Interviewer: The target is the CRISPR-associated protein Csx16 from Piscirickettsiaceae, or possibly one domain of it.

Target sequence: MSTLLVTRHVGTIDWLERQGFRVEKVLQHLDIDSVLTGDKVVGNLPIQLAAEVCEKGGRYFHLEVAVPFEYRGKELSAELLDEFNAQISEFKITRVVDGA

Starting nanobody, numbered sequentially along the chain: QVQLQESGGGLVQPGGSLRLSCAASGSLSSIVLMGWYRQAPGKQREQVATIFRYGFIVYADSVKGRFTISRDNAKNTVYLQMNSLKPEDTAVYYCNALSYGRGGGIVESWGQGTQVTVSS

Designer: All structures and effects on binding here are computed predictions, not measurements.

Interviewer: In the first trial, is the nanobody swap Y54R likely to harm binding?

Designer: Yes, likely very harmful. The binder's Tyr54, in CDR2, rests against Asp14, Glu17 and Arg18 on a target helix, and its backbone hydrogen-bonds to Glu17. With arginine there is no reliable binding pose. A flexible, charged chain may be a poor substitute for the flat ring, despite the nearby acids.

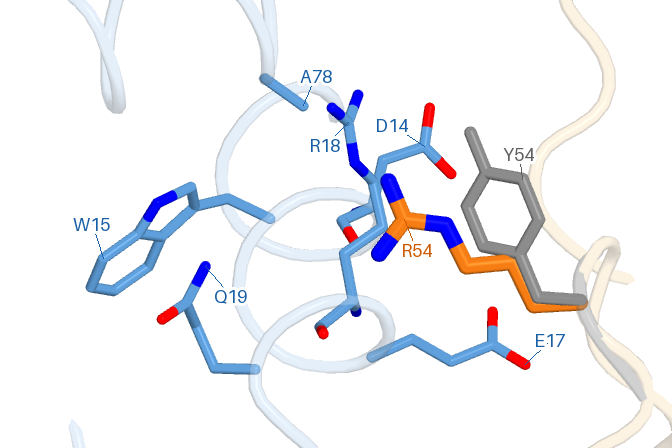
Y54R overlaid on the earlier pose near target Asp14, Glu17 and Arg18, with the old side chain gray, the new one orange and target residues blue. These views use one predicted model apiece and draw its polar contacts as dashes; a bond that most other predictions lack is treated as absent in the text.

Interviewer: Classify the effect of Y54S on affinity: enhancing, neutral or detrimental?

Designer: Strongly detrimental, by prediction, again with no dependable pose. Serine keeps a hydroxyl but is probably too short to cover the stretch of helix that tyrosine does.

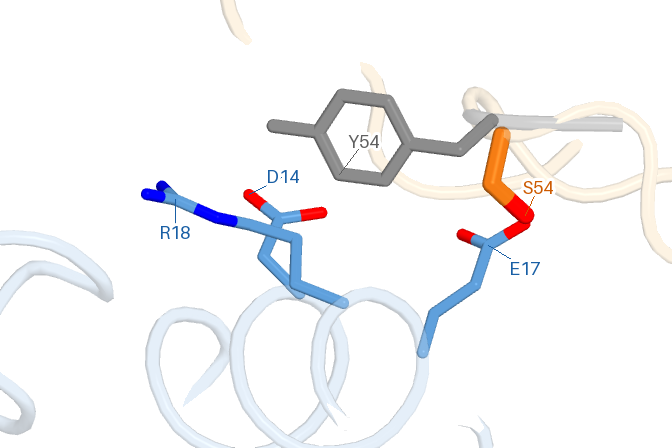
Y54S overlaid on the earlier pose, beside target Asp14, Glu17 and Arg18.

Interviewer: Tell me whether Y54W+L98I affects binding.

Designer: It seems to: predicted binding weakens greatly. Tryptophan enlarges the ring at 54, while isoleucine reshapes the binder's Leu98, a CDR3 residue that lies against target Val26. The placement becomes uncertain, and I can't tell which swap is responsible.

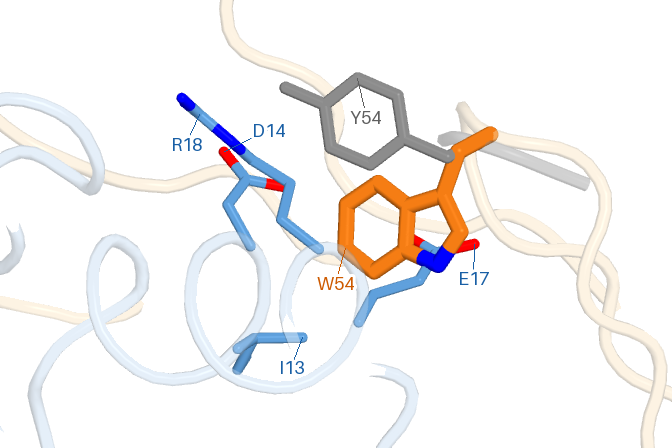
Y54W overlaid on the earlier pose, with target Ile13, Asp14, Glu17 and Arg18.

Interviewer: What would you expect from F56N?

Designer: Stronger binding, probably. The binder's Phe56, in CDR2, leans on target Glu17 and Arg22. Asparagine keeps the contact and backbone hydrogen bond with Glu17, and hydrogen-bonds to Arg22. A polar amide plausibly suits these charged neighbors here. This becomes the best design so far.

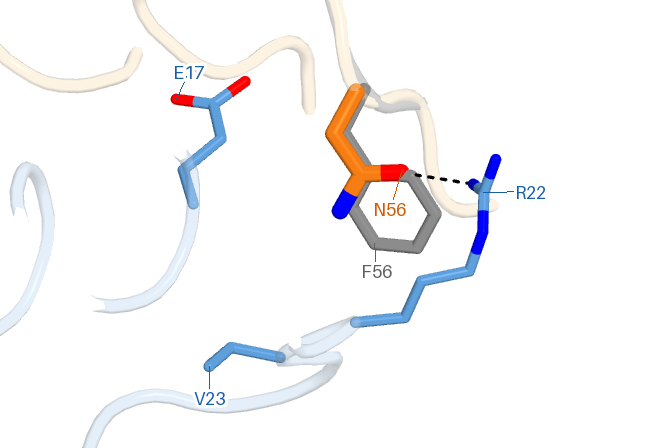
F56N beside target Glu17, Arg22 and Val23.

Interviewer: Does G104R+G105E make that a better binder?

Designer: No, it's predicted to be worse. In CDR3, the binder's Gly104 makes a backbone-to-backbone hydrogen bond with target Val10. Arginine gives that up and lies against target His9 and Gly73. Glutamate at 105 only grazes target Arg8, so its charge finds no salt bridge. Neither swap is kept.

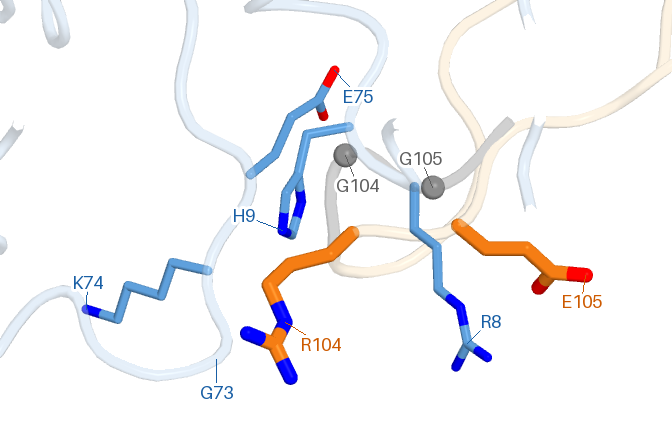
G104R+G105E near target Arg8, His9, Gly73 and Glu75.

Interviewer: True or false: with M34I, the nanobody binds less well than the best design so far.

Designer: False; it's predicted to bind about as well. Neither methionine nor isoleucine at this CDR1 position touches the target consistently, which fits the result. Met34 stays.

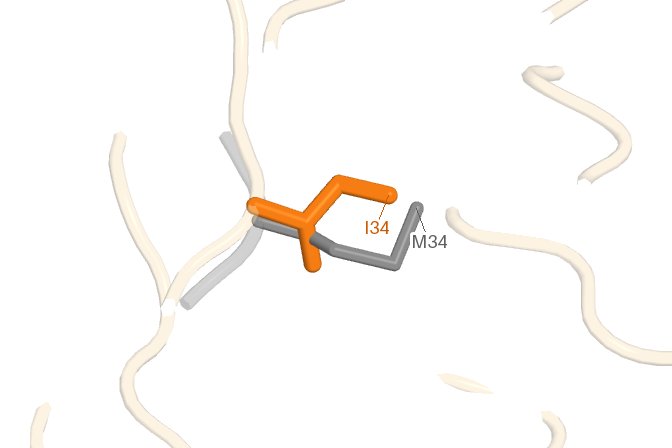
M34I, with no target residue close enough to be drawn.

Interviewer: Is F52W likely to be harmful?

Designer: Yes, likely harmful. The binder's Phe52, in CDR2, sits against target Ile13, Glu17 and Val23, a largely hydrophobic spot. Tryptophan keeps those and reaches target Val26, and the binder's Ile106 picks up target Ile13. But the binder's Tyr54 loses touch with target Asp14, so the larger ring may displace the loop.

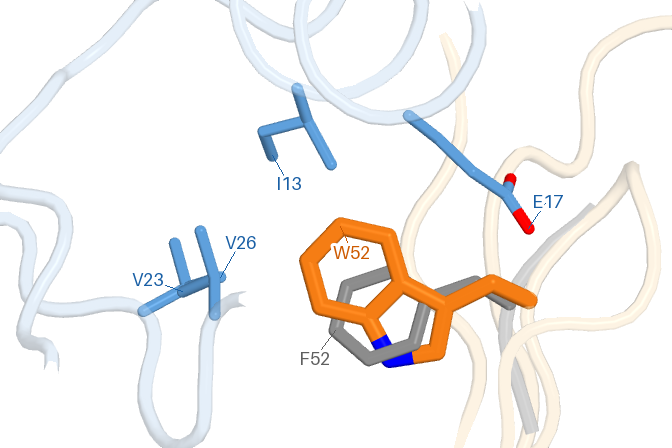
F52W among target Ile13, Glu17, Val23 and Val26.

Interviewer: How would you classify G104R alone?

Designer: Neutral, as modelled, and it isn't kept. Arginine trades the backbone bond to target Val10 for a hydrogen bond to His9 and contacts with His9, Gly73 and Lys74, apparently an even exchange. That suggests G105E caused the earlier decline, alone or in combination with the arginine.

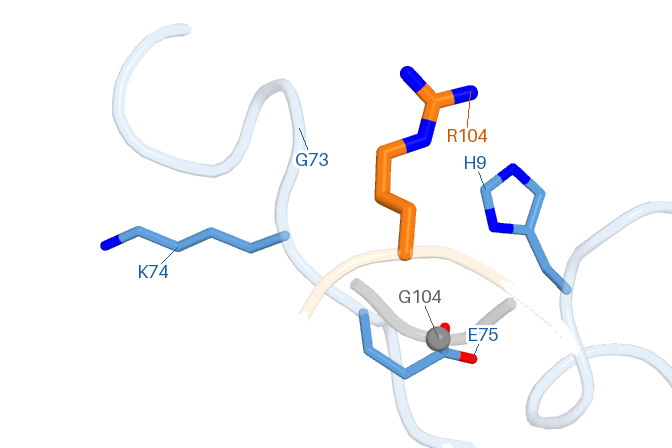
G104R beside target His9, Gly73, Lys74 and Glu75.

Interviewer: Does R53Y affect binding?

Designer: It seems to: predicted binding falls sharply. The binder's Arg53, in CDR2, lies against target Asp14 and forms a salt bridge with it, while its backbone bonds to Glu17. Tyrosine yields no convincing pose, presumably because a neutral ring cannot replace that charge pairing.

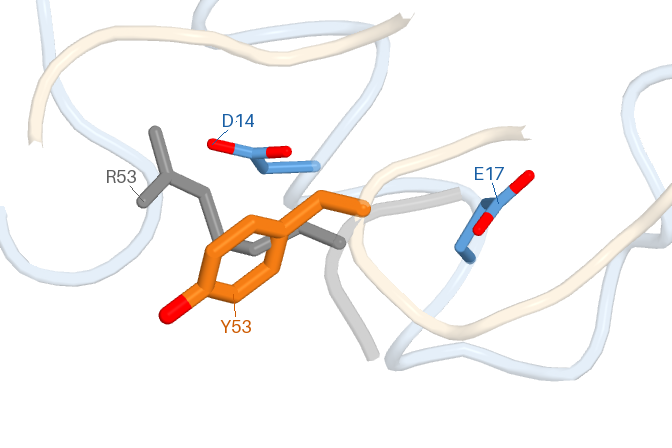
R53Y near target Asp14 and Glu17.

Interviewer: What would you expect if Y54F+L98T were applied?

Designer: Much weaker binding, likely, with no trustworthy pose. Phenylalanine removes only the hydroxyl of the binder's Tyr54, and threonine puts a smaller, more polar group where Leu98 meets target Val26. Either could matter, so this doesn't establish that the hydroxyl is essential.

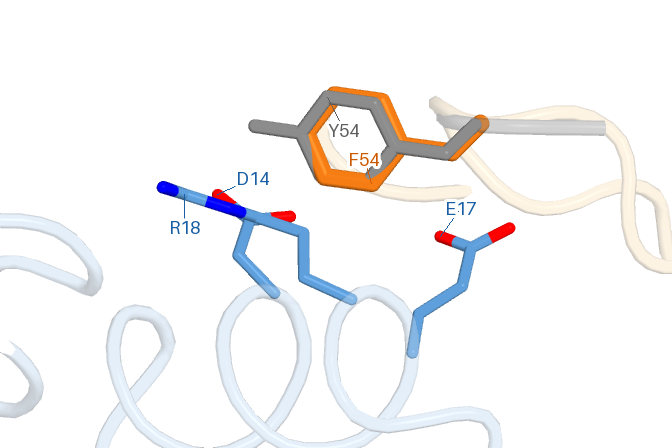
Y54F beside target Asp14, Glu17 and Arg18.

Interviewer: Does F52V make a better binder?

Designer: No, a far worse one in the prediction, and its placement is unresolved. Valine is hydrophobic but probably too short to span target Ile13, Glu17 and Val23. Since tryptophan also does worse, this spot seems to suit a ring of about phenylalanine's size.

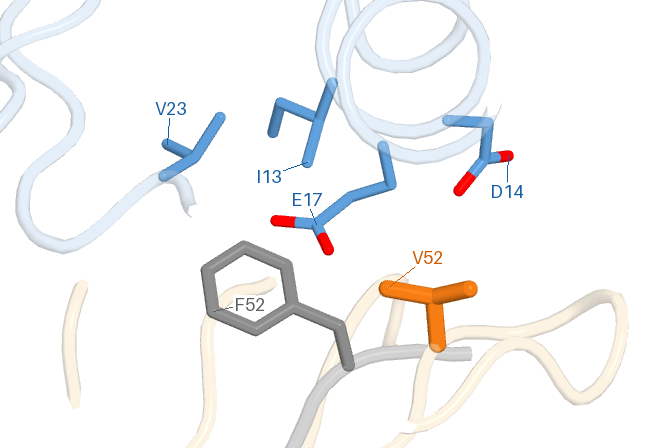
F52V with target Ile13, Asp14, Glu17 and Val23.

Interviewer: True or false: Y100A leaves the nanobody binding less well than the best design so far.

Designer: False; it's predicted to bind better. The binder's Tyr100, in CDR3, touches target Val10, Gly11 and Glu75 and hydrogen-bonds to Asp14. Alanine keeps only Val10, but the binder's Ile106 now reaches target Ile13. Removing bulk may let the loop settle more comfortably. Y100A joins F56N in the best design so far.

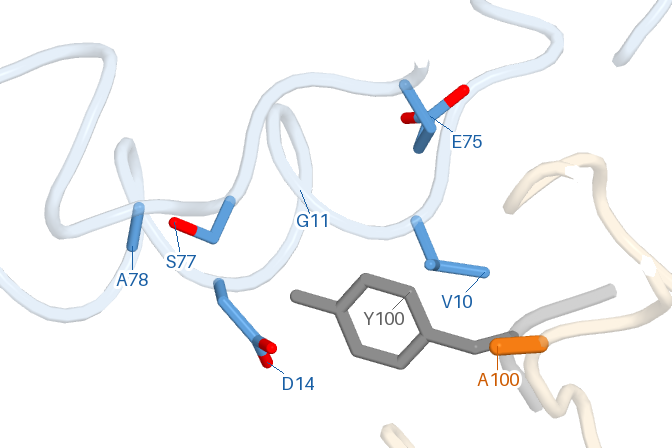
Y100A near target Val10, Gly11, Asp14 and Glu75.

Interviewer: On that background, is G104R likely to be harmful?

Designer: No, likely neutral. Arginine now just brushes target His9, Gly73 and Glu75. The backbone bond to Val10 goes, and the binder's Ile106 loses both its backbone bond to target Arg8 and its contact with Ile13. The contacts don't explain why these losses cost so little. Gly104 stays.

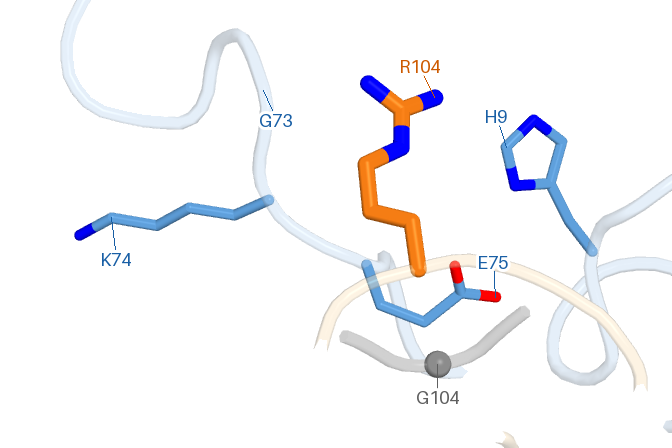
G104R near target His9, Gly73, Lys74 and Glu75.

Interviewer: Is V32A+G105L enhancing, neutral or detrimental?

Designer: Enhancing, according to the prediction. In CDR1, the binder's Val32 touches target Val10, Ile13 and Asp14, whereas alanine touches only Ile13. In CDR3, Gly105 hardly meets the target, but leucine rests against its Arg8 and His9. The gain could come from that added packing, less crowding at 32, or both. Both swaps enter the best design so far.

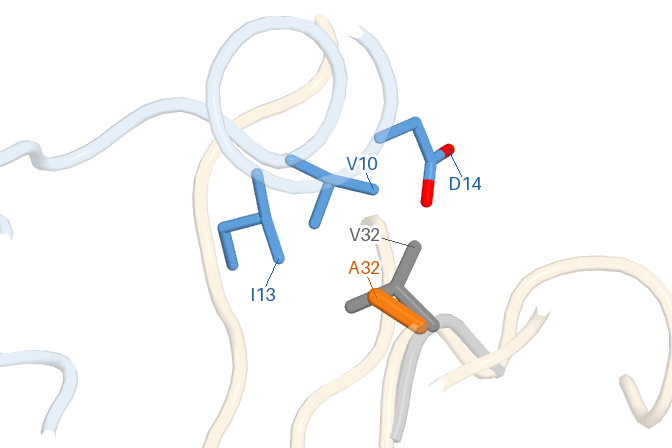
V32A beside target Val10, Ile13 and Asp14.

Interviewer: Tell me whether reverting position 56 with N56F affects binding.

Designer: It doesn't appear to, as modelled. Phenylalanine keeps the Glu17 interactions and regains contact with target Arg22, while the binder's Ile57 loses a backbone hydrogen bond to that arginine. Asn56 has no steady bond of its own to Arg22 in this design, so its earlier advantage seems to depend on context. It stays in place.

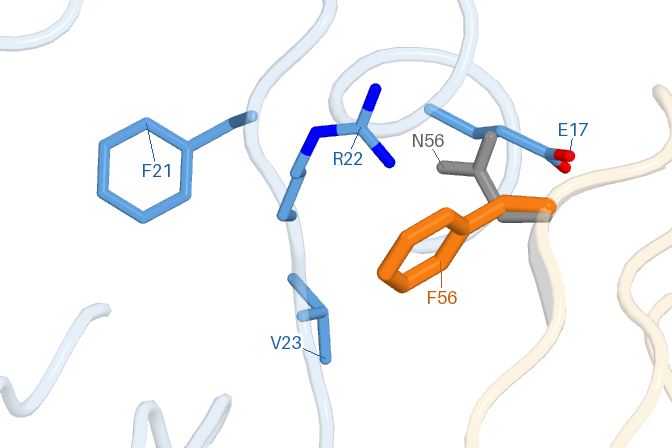
N56F with target Glu17, Phe21, Arg22 and Val23.

Interviewer: What would you expect from M34I+F52Y?

Designer: Roughly unchanged binding, probably. The binder's Ile34 again makes no lasting contact. Tyr52 keeps phenylalanine's three partners and adds a hydrogen bond to the backbone of target Val23, while the binder's Leu33 gains contact with target Val26. A similar-sized ring seems to fit, but the additions bring no clear gain, and neither swap is kept.

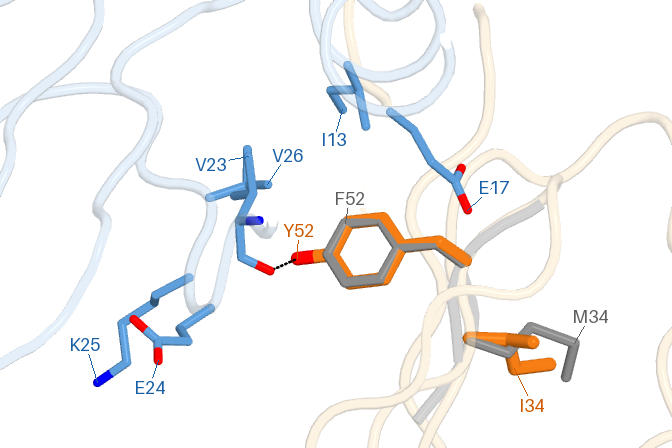
M34I+F52Y, with target Ile13, Glu17, Val23 and Val26.

Interviewer: Does N56S make this a better binder?

Designer: No, it's predicted to be about the same. Serine preserves the contact and backbone bond with target Glu17 and adds another hydrogen bond to it. That backbone bond persists with all three residues tried at 56, which may explain the tolerance here. Asn56 remains.

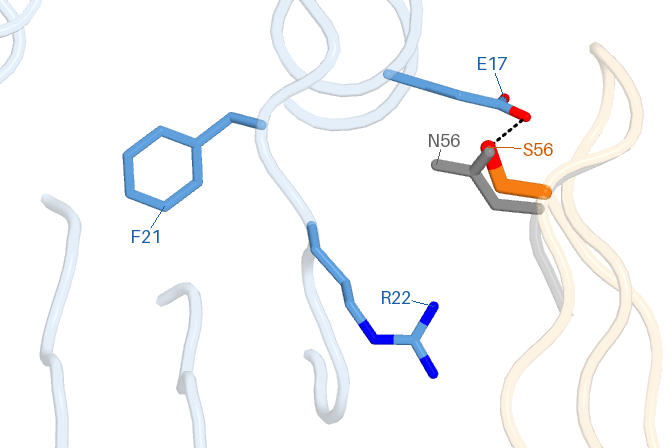
N56S near target Glu17, Phe21 and Arg22.

Interviewer: True or false: with Y54E, the nanobody no longer binds as well as the best design so far.

Designer: True, it's predicted to bind less well. Glutamate forms a salt bridge with target Arg18 but puts negative charge near Asp14. The backbone bonds to target Glu17 from binder positions 53 through 56 all disappear. The new bridge, and a bond from the binder's Asn56 to the backbone of target Val23, apparently cannot compensate.

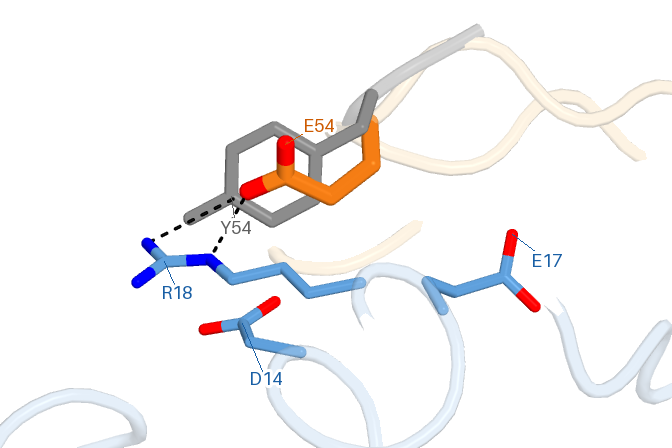
Y54E among target Asp14, Glu17 and Arg18.

Interviewer: Is Y54W+G55K likely to be harmful?

Designer: Yes, likely harmful. Both CDR2 positions keep their backbone bonds to target Glu17, and tryptophan still touches Glu17 and Arg18, but it misses Asp14. Lysine adds no contact. The binder's Arg53 also loses its packing against Asp14 and its backbone bond to Glu17. The larger ring or the loss of glycine's flexibility could be distorting the loop; this pair can't distinguish them.

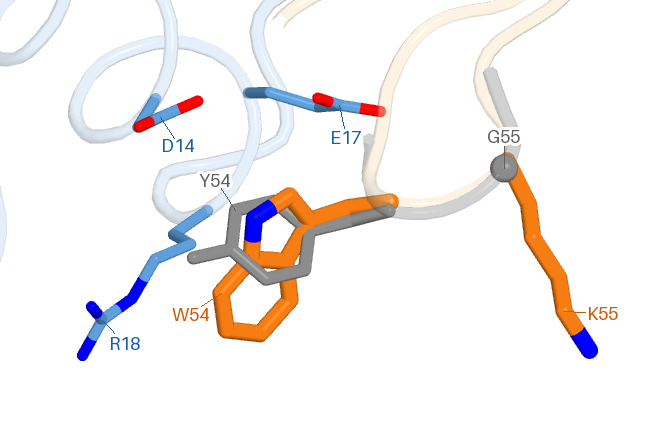
Y54W+G55K beside target Asp14, Glu17 and Arg18.

Interviewer: Which design comes out best overall?

Designer: The one carrying V32A+F56N+Y100A+G105L. It is predicted to bind far better than the starting nanobody, with a confidently modelled interface.

Final sequence: QVQLQESGGGLVQPGGSLRLSCAASGSLSSIALMGWYRQAPGKQREQVATIFRYGNIVYADSVKGRFTISRDNAKNTVYLQMNSLKPEDTAVYYCNALSAGRGGLIVESWGQGTQVTVSS

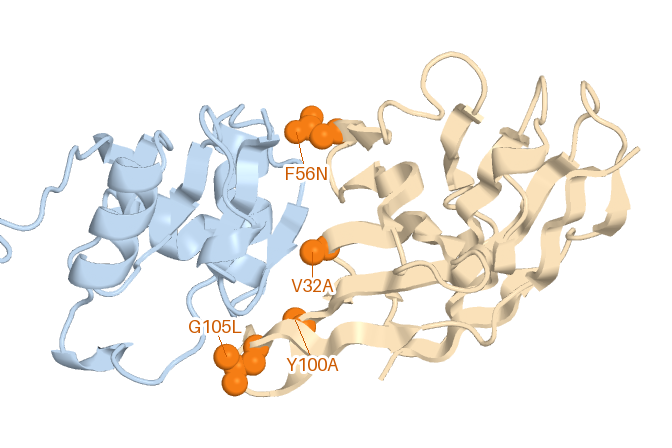
The whole final complex, with the target pale blue, the binder pale orange and side chains that differ from the start as orange spheres.

Interviewer: What does this target want from a binder?

Designer: The predictions favor a CDR2 that grips the target helix, with the backbone of binder residues 53 to 56 hydrogen-bonding to Glu17. They favor a single aromatic ring at 52 against target Ile13 and Val23, arginine at 53 to pair with Asp14, and tyrosine at 54 across Asp14, Glu17 and Arg18. Position 56 is more forgiving, accepting asparagine, serine or phenylalanine in the final design.

In CDR3, they favor a small alanine at 100 beside target Val10, and leucine at 105 against Arg8 and His9, though that leucine's benefit appears only together with alanine at 32. The binder's Leu98 against target Val26 and Ile106 along target residues 7 to 10 supply further packing, but neither is varied alone.

They argue against valine or tryptophan at 52, losing Arg53, replacing Tyr54 and probably glutamate at 105. Extra contacts seem to offer little when they disturb CDR2's hold on Asp14 and Glu17.